Mutations in a minibinder against a DUF4124 domain-containing protein

The target is a DUF4124 domain-containing protein from Betaproteobacteria.

Target sequence: MRLPFAFITTLLLALPMSSAHAGKTYCCTDANGRQACGDSLPRECFGRAYKELSDRGTLLRQVDAPLTAEQQAQHEAAQAQKKKEERAAMEEKRKNQALLNTYTSEKDVDIARDRALADLEARAKEAQVKLTDATKRKQKLEGEMEFYKKKPVPAELKDQIKGSETEIKVQQAAIDAKKQEMDQVRVKFEEEKKRYLELMRGGKAAAASGK

Starting binder sequence: SAERERFSLQDRAQALLAVLKEEAAEEEDGEEKARLLRKVDSAGEAQEILDELEREEQERARRGERSPAADEEALRRVREKAARLEEIFRELIQ

The predicted pose of the binder on its target:
């Protein structure tokens, strides 16, 4: 505004009164402790908490100071941690619901465990029978080797002996694997049963408390 | 049942693969080691067949198919693949 000094008095009157006519007033406390107000956010209020006021002076909204970069990073880290915790809680709830849908009692957990163990034991016993049969077959083939002490051993007989040795190794490995799986099954169902019982106790406690 | 027959085939494939890997790891002759590693790769085909059968079992369970006809078809599928699996096992054992 390129007005002469004589217009300063008129400008002063116009500036204060134009804010009072139409809308919201924005106010803060500046660095010197003085109130700064305007019909748009004053420059003195940038980076500070401020209030939005009605044309009647009523508080419409209070806006807190913008976060510093450090405060913003801390807020974002806290929100990320909260979301991580919420996802973990949801997954835990989903697992707990699946557990309660699978079993109707502690006995049902034991029945499921015993069924899985019986299956693995039957498969180990099947492998043991095959191991015994392969061992007998190898002994028979070794007995046939007696006919060839003074002449070349047929390639077919050598291959059959090697095949029987491989089958013995395979069946022994299968037995050992089933024993290990049975141990894993015992551990897994023990943990699952403990969790099931904890959920049932929590449900009983909640029902008793709520009634 | 189809699931039991598949488990029996899977147990044999897993045990055979473990034996072949151990023999290959212990073998110092490069040509014989290469032969054993090719056998391990051939056992990979057997595992792929078993994985397909397992996926089929899971899909039938998801759809809730529980008729005698569905069970018989499942068993037929396992036995159809079992012929190929037994051929692979025979070749690996020699």
């Amino acid at each position: 505004m390129r007005l002469p000094f004589a217009f300063i008095t008129t400008l002063l009157l116009a500036l204060p009164m134009s804010s009072a006519h139409a809308g919201k007033t924005y106010c803060c406390t500046d660095a010197n402790g003085r109130q700064a107000c305007g019909d748009s956010l004053p420059r003195e209020c940038f980076g500070r908490a401020y209030k939005e006021l009605s044309d009647r002076g009523t508080l419409l909204r209070q806006v807190d100071a913008p976060l510093t970069a450090e405060q913003q990073a801390q807020h974002e880290a806290a929100q990320a941690q909260k979301k991580k915790e919420e996802r973990a809680a949801m997954e835990e709830k989903r697992k707990n619901q699946a557990l309660l849908n699978t079993y109707t009692s502690e006995k049902d957990v034991d029945i499921a465990r015993d069924r899985a163990l019986a299956d693995l034991e039957a498969r180990a016993k099947e492998a043991q029978v095959k191991l015994t049969d392969a061992t007998k077959r190898k002994q028979k083939l070794e007995g046939e080797m007696e006919f060839y002490k003074k002449k070349p051993v047929p390639a077919e007989l050598k291959d059959q002996i090697k095949g029987s040795e491989t089958e013995i190794k395979v069946q022994q490995a299968a037995i050992d694997a089933k024993k290990q799986e049975m141990d894993q099954v015992r551990v897994k169902f023990e943990e699952e049963k403990k969790r099931y019982l904890e959920l049932m106790r929590g449900g009983k406690a909640a029902a008793a408390s709520g009634k | 049942s189809a699931e039991r027959e598949r488990f029996s085939l899977q147990d044999r494939a897993q045990a055979l693969l473990a034996v072949l890997k151990e023999e290959a790891a212990e073998e110092e002759d490069g040509e014989e080691k290469a032969r054993l590693l090719r056998k391990v790769d051939s056992a990979g085909e057997a595992q792929e067949i078993l994985d397909e059968l397992e996926r089929e079992e899971q899909e039938r369970a998801r759809r809730g198919e529980r008729s005698p006809a569905a069970d018989e078809e499942a068993l037929r599928r396992v036995r159809e693949k079992a012929a190929r699996l037994e051929e692979i096992f025979r070749e690996l054992i020699q």

All structures and binding outcomes here are computed predictions, not measurements.

With p.Asp11Gln/p.Glu23Lys/p.Ile93Thr in place, the binder is predicted to fall far short of the starting sequence, which remains the working design. On binder helix 1, Asp11 originally forms salt bridges with target Arg123 and Lys178, and Glu23 with target Lys169. Ile93, on helix 3, rests against target Gly163 and Thr166. The mutant cannot be placed reliably, but neutralizing one acid and reversing the other plausibly spoils the charge pairing.

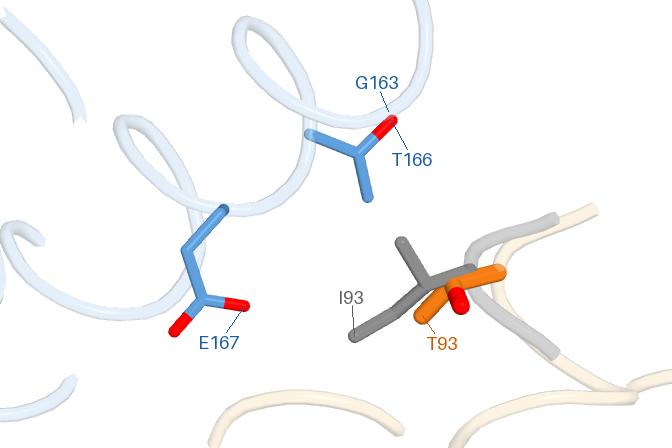
The p.Ile93Thr site overlaid on the earlier pose, with the old side chain gray, the new one orange, and target Gly163, Thr166 and Glu167 blue. Only one of the repeated predictions is pictured each time, with dashes for its possible hydrogen bonds; the discussion ignores those that don't recur across predictions.

Once p.Ser8Arg/p.Asp11Glu is in the sequence, predicted affinity is far lower. Binder Ser8, on helix 1, only grazes target Glu126 and Lys130, and the mutant has no dependable binding geometry. Arginine may be repelled by that lysine, or the longer glutamate may misplace the charge that binder Asp11 offers to target Arg123 and Lys178.

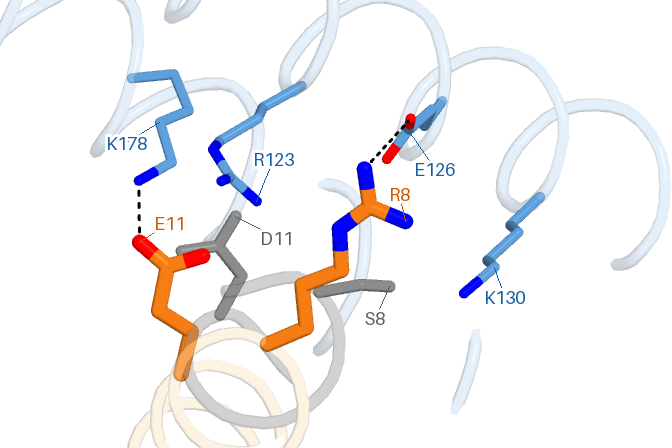
Mutations p.Asp11Glu/p.Ser8Arg with target Arg123, Glu126, Lys130 and Lys178.

Binding under p.Arg12Leu/p.Ile93Glu is predicted to be severely impaired. Leucine cannot keep the salt bridge from Arg12, on binder helix 1, to target Glu167, and glutamate puts a charge where binder Ile93 lies against target Gly163 and Thr166. Either could be costly, though the mutant's placement is too uncertain to tell.

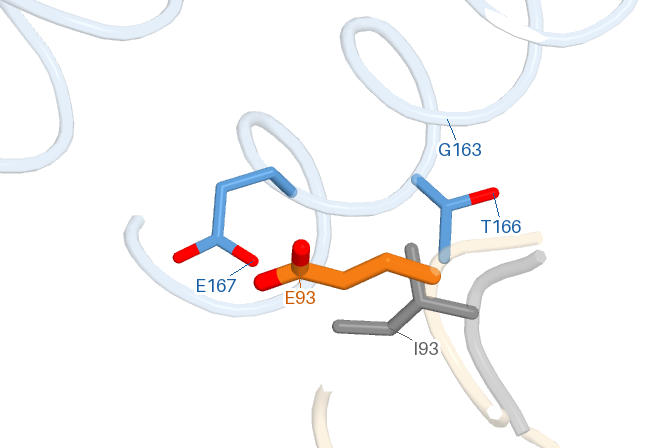
Mutation p.Ile93Glu overlaid on the earlier pose, beside target Gly163, Thr166 and Glu167.

If p.Phe7Arg/p.Ala15Gly is introduced, binding is expected to weaken. On binder helix 1, Phe7 leans on target Arg123, while Ala15 sits against target Val170, Ala173 and Ala174. No trustworthy pose emerges for the mutant. An arginine facing another arginine may be unfavorable, and glycine removes a methyl group, but the two effects are not separated.

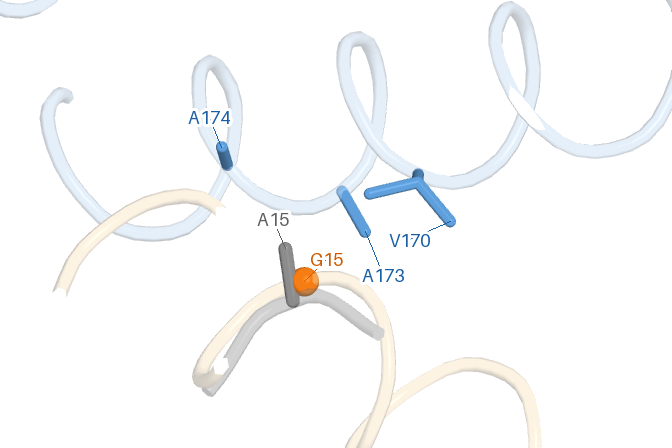
Mutation p.Ala15Gly with target Val170, Ala173 and Ala174.

With p.Arg12Tyr/p.Ala15Ile/p.Gly44Ser in place, the binder is predicted to outperform the working design, and replaces it. Binder Tyr12 trades the salt bridge to target Glu167 for a hydrogen bond and lays its ring against target Val170, which may suit this partly polar, partly nonpolar surface. Binder Ile15 covers the same patch as alanine did, and position 44, on helix 2, has no lasting contact before or after. Binder Glu23 gains a hydrogen bond and packing with target Thr166, while Asp11 loses its bridge to target Arg123 and its packing against Lys178.

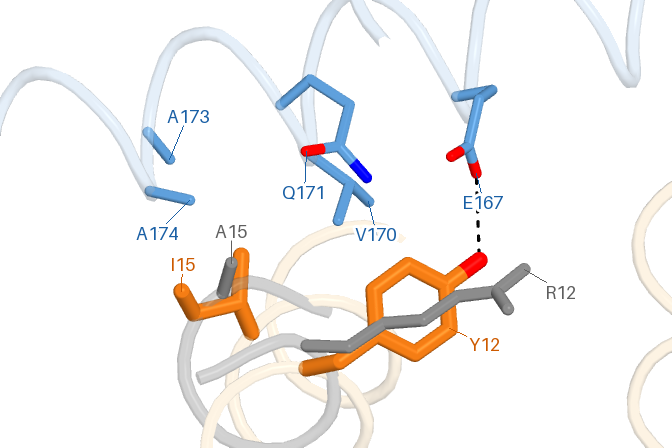
Mutations p.Ala15Ile/p.Arg12Tyr with target Glu167, Val170, Gln171, Ala173 and Ala174.

Once p.Arg4Ser/p.Ile15Ala is in the sequence, computed affinity is lower. Arg4, on binder helix 1, pairs with target Asp119 despite lying near target Arg123, whereas serine holds no contact. Binder Ala15 still meets target Val170, Ala173 and Ala174, with less bulk. The lost ion pair or the smaller side chain may be responsible, even though binder Asp11 regains its bridge to target Arg123.

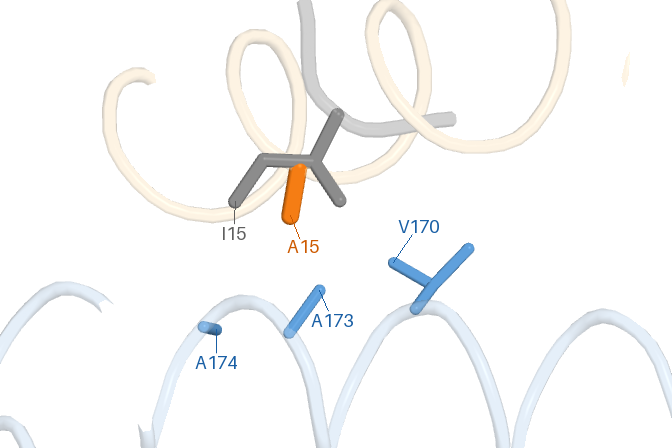
Mutation p.Ile15Ala with target Val170, Ala173 and Ala174.

Modelled binding under p.Phe7Ala/p.Ile15Gly is improved, and this mutant becomes the working design. Binder Ala7 touches target Arg123, which Phe7 had ceased to engage, while Gly15 only skims the patch that isoleucine covered. The binder shifts: its Ser8 hydrogen-bonds to target Glu126 and Lys130, and its Asp11 bridges to target Arg123. Binder Arg4 and Glu23 let go of target Asp119 and Thr166, respectively. The smaller residues may together let helix 1 settle more favorably.

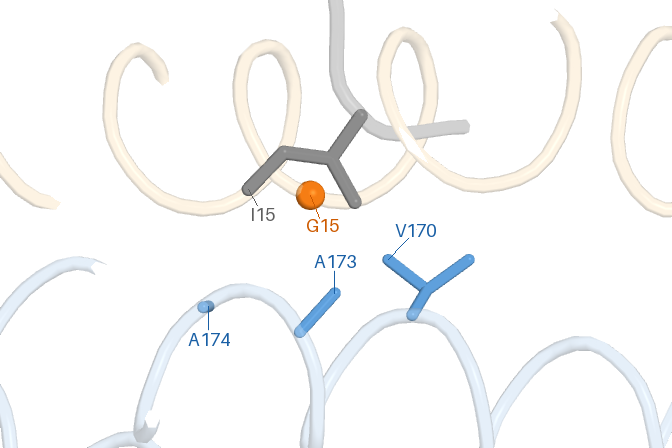
Mutation p.Ile15Gly with target Val170, Ala173 and Ala174.

If p.Tyr12Phe/p.Val19Tyr/p.Ile93Leu is introduced, binding is predicted to weaken greatly. Binder Phe12 keeps target Val170 but loses the tyrosine's hydrogen bond to target Glu167 and its packing there and at Gln171. Tyr19, on binder helix 1, adds target Thr166 to the valine's partners, Lys169 and Val170, while binder Leu93 loses the isoleucine's hold on that threonine. The added contact apparently fails to offset the losses.

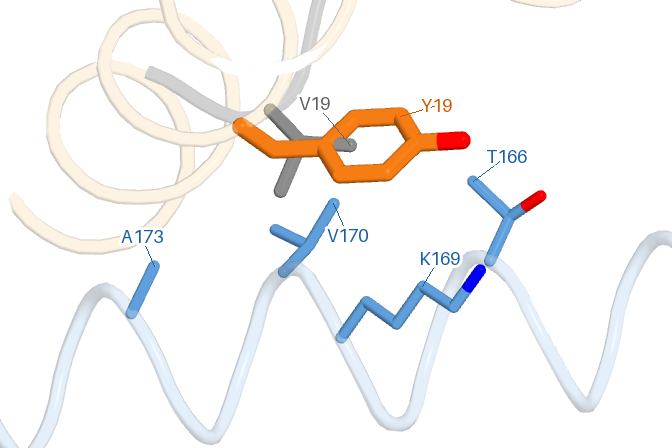
Mutation p.Val19Tyr with target Thr166, Lys169, Val170 and Ala173.

With p.Asp11Gly/p.Gly15Glu in place, the binder is expected to underperform the working design by a wide margin. Glycine at binder position 11 cannot bridge to target Arg123 and Lys178, and glutamate at 15 would face the nonpolar target residues Val170, Ala173 and Ala174. Both are plausible penalties, although no reliable complex is available to show them.

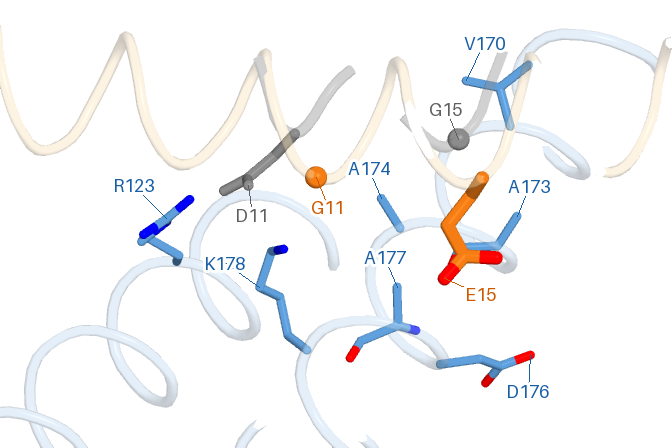
Mutations p.Gly15Glu/p.Asp11Gly overlaid on the earlier pose, with target Arg123, Val170, Ala173, Ala174, Asp176, Ala177 and Lys178.

Once p.Tyr12Leu/p.Gly15Val is in the sequence, predicted affinity is much lower, and the binding mode is uncertain. Leucine lacks the ring and hydroxyl with which binder Tyr12 engages target Glu167, Val170 and Gln171. Valine might crowd the shifted helix at binder position 15, but the larger isoleucine was accommodated earlier, so size alone is an incomplete explanation.

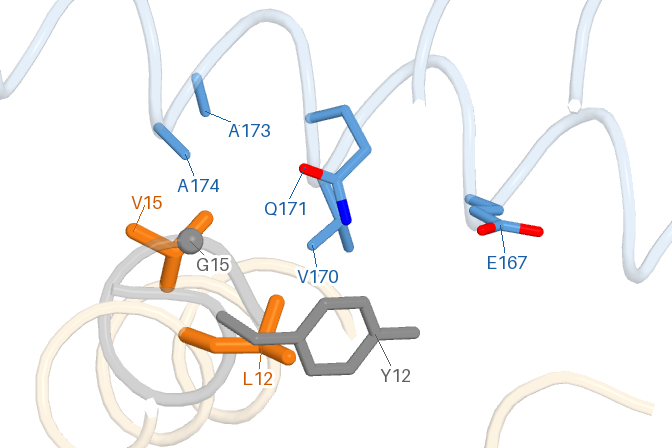
Mutations p.Tyr12Leu/p.Gly15Val with target Glu167, Val170, Gln171, Ala173 and Ala174.

Computed binding under p.Leu16Glu/p.Val19Thr is heavily impaired. Leu16 and Val19, on binder helix 1, both cover target Val170, and Val19 also lies along target Lys169. The mutant finds no convincing position, probably because charged and polar groups are poor partners for a valine, which offers nothing to replace their bonds to water.

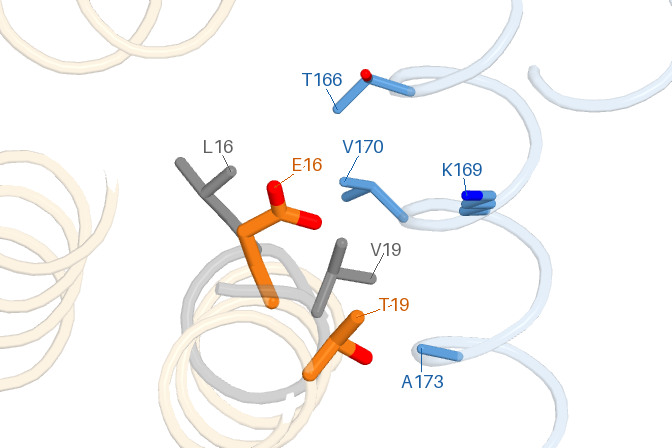
Mutations p.Val19Thr/p.Leu16Glu overlaid on the earlier pose, with target Thr166, Lys169, Val170 and Ala173.

If p.Ser8Gln/p.Gly15Ala is introduced, binding is expected to stay about the same. Binder Gln8 keeps the hydrogen bond to target Glu126 but not to Lys130, and binder Ala15 restores packing against target Val170, Ala173 and Ala174. Binder Arg4 regains target Asp119, while binder Gln14 loses its hydrogen bonds to target Lys178 and Glu181. Gains and losses seem to cancel, and the mutations are not kept.

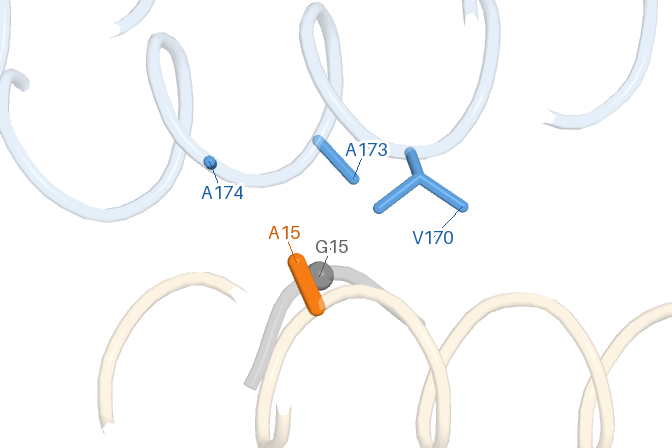
Mutation p.Gly15Ala with target Val170, Ala173 and Ala174.

With p.Arg4Lys/p.Ala7Trp/p.Ser8Asp in place, the binder roughly matches the working design in the predictions. Binder Lys4 pairs with target Glu126, where arginine had no stable partner, and Trp7 extends the alanine's contact with target Arg123 to Asp119. Binder Asp8 swaps the serine's hydrogen bonds for a salt bridge to target Lys130. Binder Tyr12 loses target Glu167, perhaps offsetting these gains, and the working design stays unchanged.

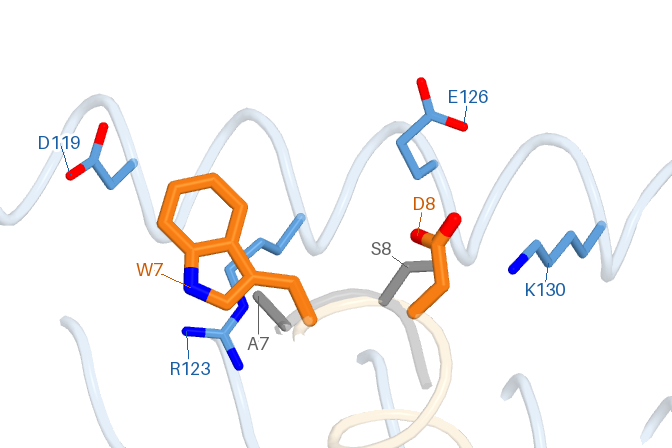
Mutations p.Ser8Asp/p.Ala7Trp with target Asp119, Arg123, Glu126 and Lys130.

Once p.Gln47Glu/p.Arg84Glu is in the sequence, predicted affinity is higher, and both mutations join the working design. Neither binder position, on helices 2 and 3 respectively, has a persistent target contact before or after, so direct contacts do not explain the result. Elsewhere, Phe89 on binder helix 3 settles against target Gly163, Thr166 and Glu167, while binder Tyr12 releases that glutamate. A more negative binder may better suit the lysine-rich target.

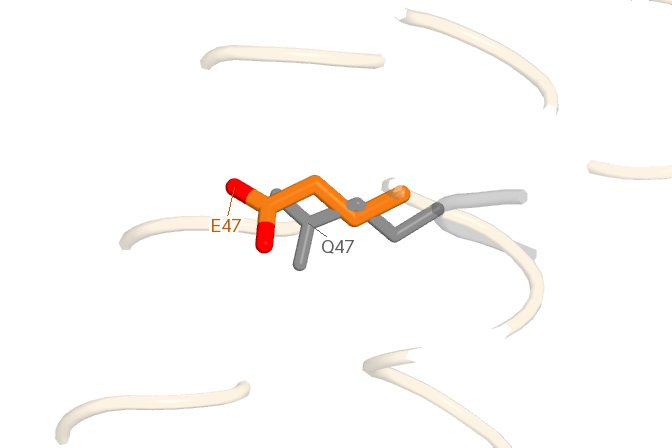
Mutation p.Gln47Glu, with no target residue near enough to be drawn.

Binding under p.Glu5Gln/p.Gln14Glu is predicted to be roughly preserved, and the mutant is not carried forward. On binder helix 1, position 5 holds no contact in either form. Binder Gln14 hydrogen-bonds to target Lys178 and Glu181. Its replacement bridges to the lysine and touches target Ala177, but sits near the like charge of Glu181, so attraction and repulsion may balance.

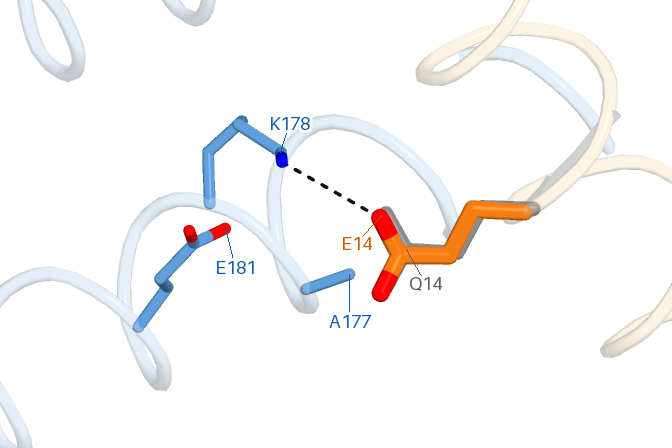
Mutation p.Gln14Glu with target Ala177, Lys178 and Glu181.

If p.Asp11Tyr/p.Ile93Asn is introduced, modelled binding weakens sharply. Binder Tyr11 lies against target Ala127, Ala174 and Lys178 and hydrogen-bonds to the backbone of target Ile175, but the aspartate's salt bridges to target Arg123 and Lys178 are gone. Binder Asn93 keeps target Gly163 and Thr166, adding a hydrogen bond to the latter, but loses target Lys162. The new contacts appear to be poor substitutes for charge pairing and nonpolar packing.

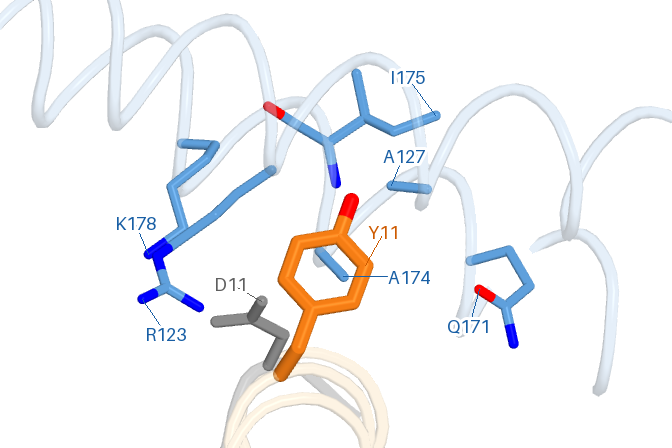
Mutation p.Asp11Tyr with target Arg123, Ala127, Gln171, Ala174, Ile175 and Lys178.

With p.Gly15Arg/p.Leu16Phe in place, the binder is predicted to trail far behind the working design. Where glycine made little contact, binder Arg15 touches target Ala174 and brings positive charge near target Lys178. Binder Phe16 reaches beyond target Val170 to Thr166 and Glu167. The binder moves, its Ser8 losing target Lys130 and its Asp11 the bridge to target Arg123, which suggests that bulk or repulsion displaces helix 1.

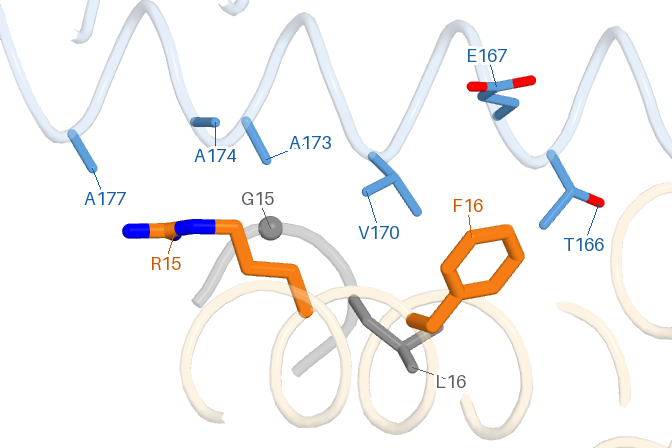
Mutations p.Gly15Arg/p.Leu16Phe with target Thr166, Glu167, Val170, Ala173, Ala174 and Ala177.

Once p.Ser8Tyr/p.Phe89Ser is in the sequence, expected affinity is lower. Binder Tyr8 leans against target Lys130 without the serine's hydrogen bond, and binder Ser89 gives up the phenylalanine's contact with target Gly163, Thr166 and Glu167. Either loss could account for the decline, which comes despite a new backbone hydrogen bond between binder Ile93 and target Lys162.

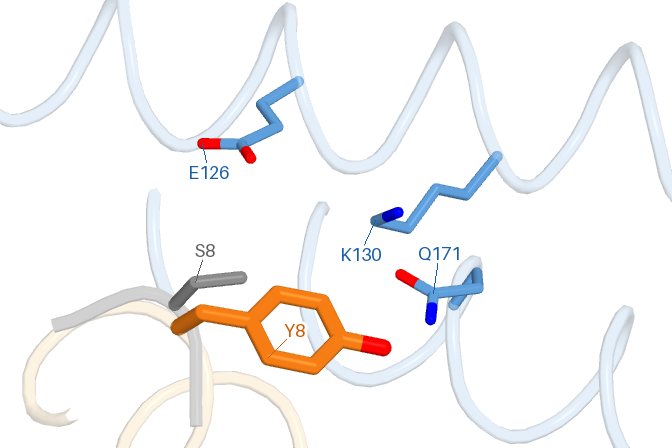
Mutation p.Ser8Tyr with target Glu126, Lys130 and Gln171.

The best design overall carries p.Phe7Ala/p.Arg12Tyr/p.Ala15Gly/p.Gly44Ser/p.Gln47Glu/p.Arg84Glu. It is predicted to bind far better than the starting binder, and its interface is modelled with confidence.

Final binder sequence: SAERERASLQDYAQGLLAVLKEEAAEEEDGEEKARLLRKVDSASEAEEILDELEREEQERARRGERSPAADEEALRRVREKAAELEEIFRELIQ

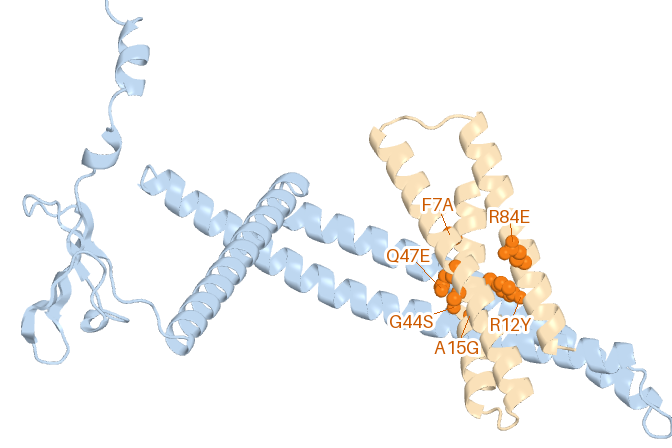
The whole final complex, with the target pale blue, the binder pale orange and side chains that differ from the start as orange spheres.

The predictions favor a binder whose helix 1 covers target Val170 with nonpolar groups and meets the nearby charges with polar ones. Every mutant combines several mutations, so preferences at single positions are inferences. Binder position 11 favors aspartate, paired with target Arg123 and Lys178: mutants with glutamine, glutamate, glycine or tyrosine there all fare far worse. Binder Tyr12, Leu16 and Val19 surround target Val170. Tyrosine is the favored residue at 12, although its hydrogen bond to target Glu167 is absent from the final design. Binder Ser8 and Gln14 supply hydrogen bonds, the former to target Lys130 and the latter to target Lys178 and Glu181, and both positions tolerate some polar or acidic replacements.

Binder position 15 suits glycine or alanine in the later designs, though isoleucine fits an earlier one, and position 7 accepts alanine or tryptophan. On binder helix 3, the predictions favor nonpolar Phe89 and Ile93 against the target surface around Gly163 and Thr166. Away from the interface, they favor glutamates at binder positions 47 and 84 together. They argue against replacing binder Asp11, placing charges at 15 or 16, putting leucine at 12, or making 89 or 93 polar. Larger side chains that add contacts while existing salt bridges and hydrogen bonds are lost also tend to accompany weaker predicted binding.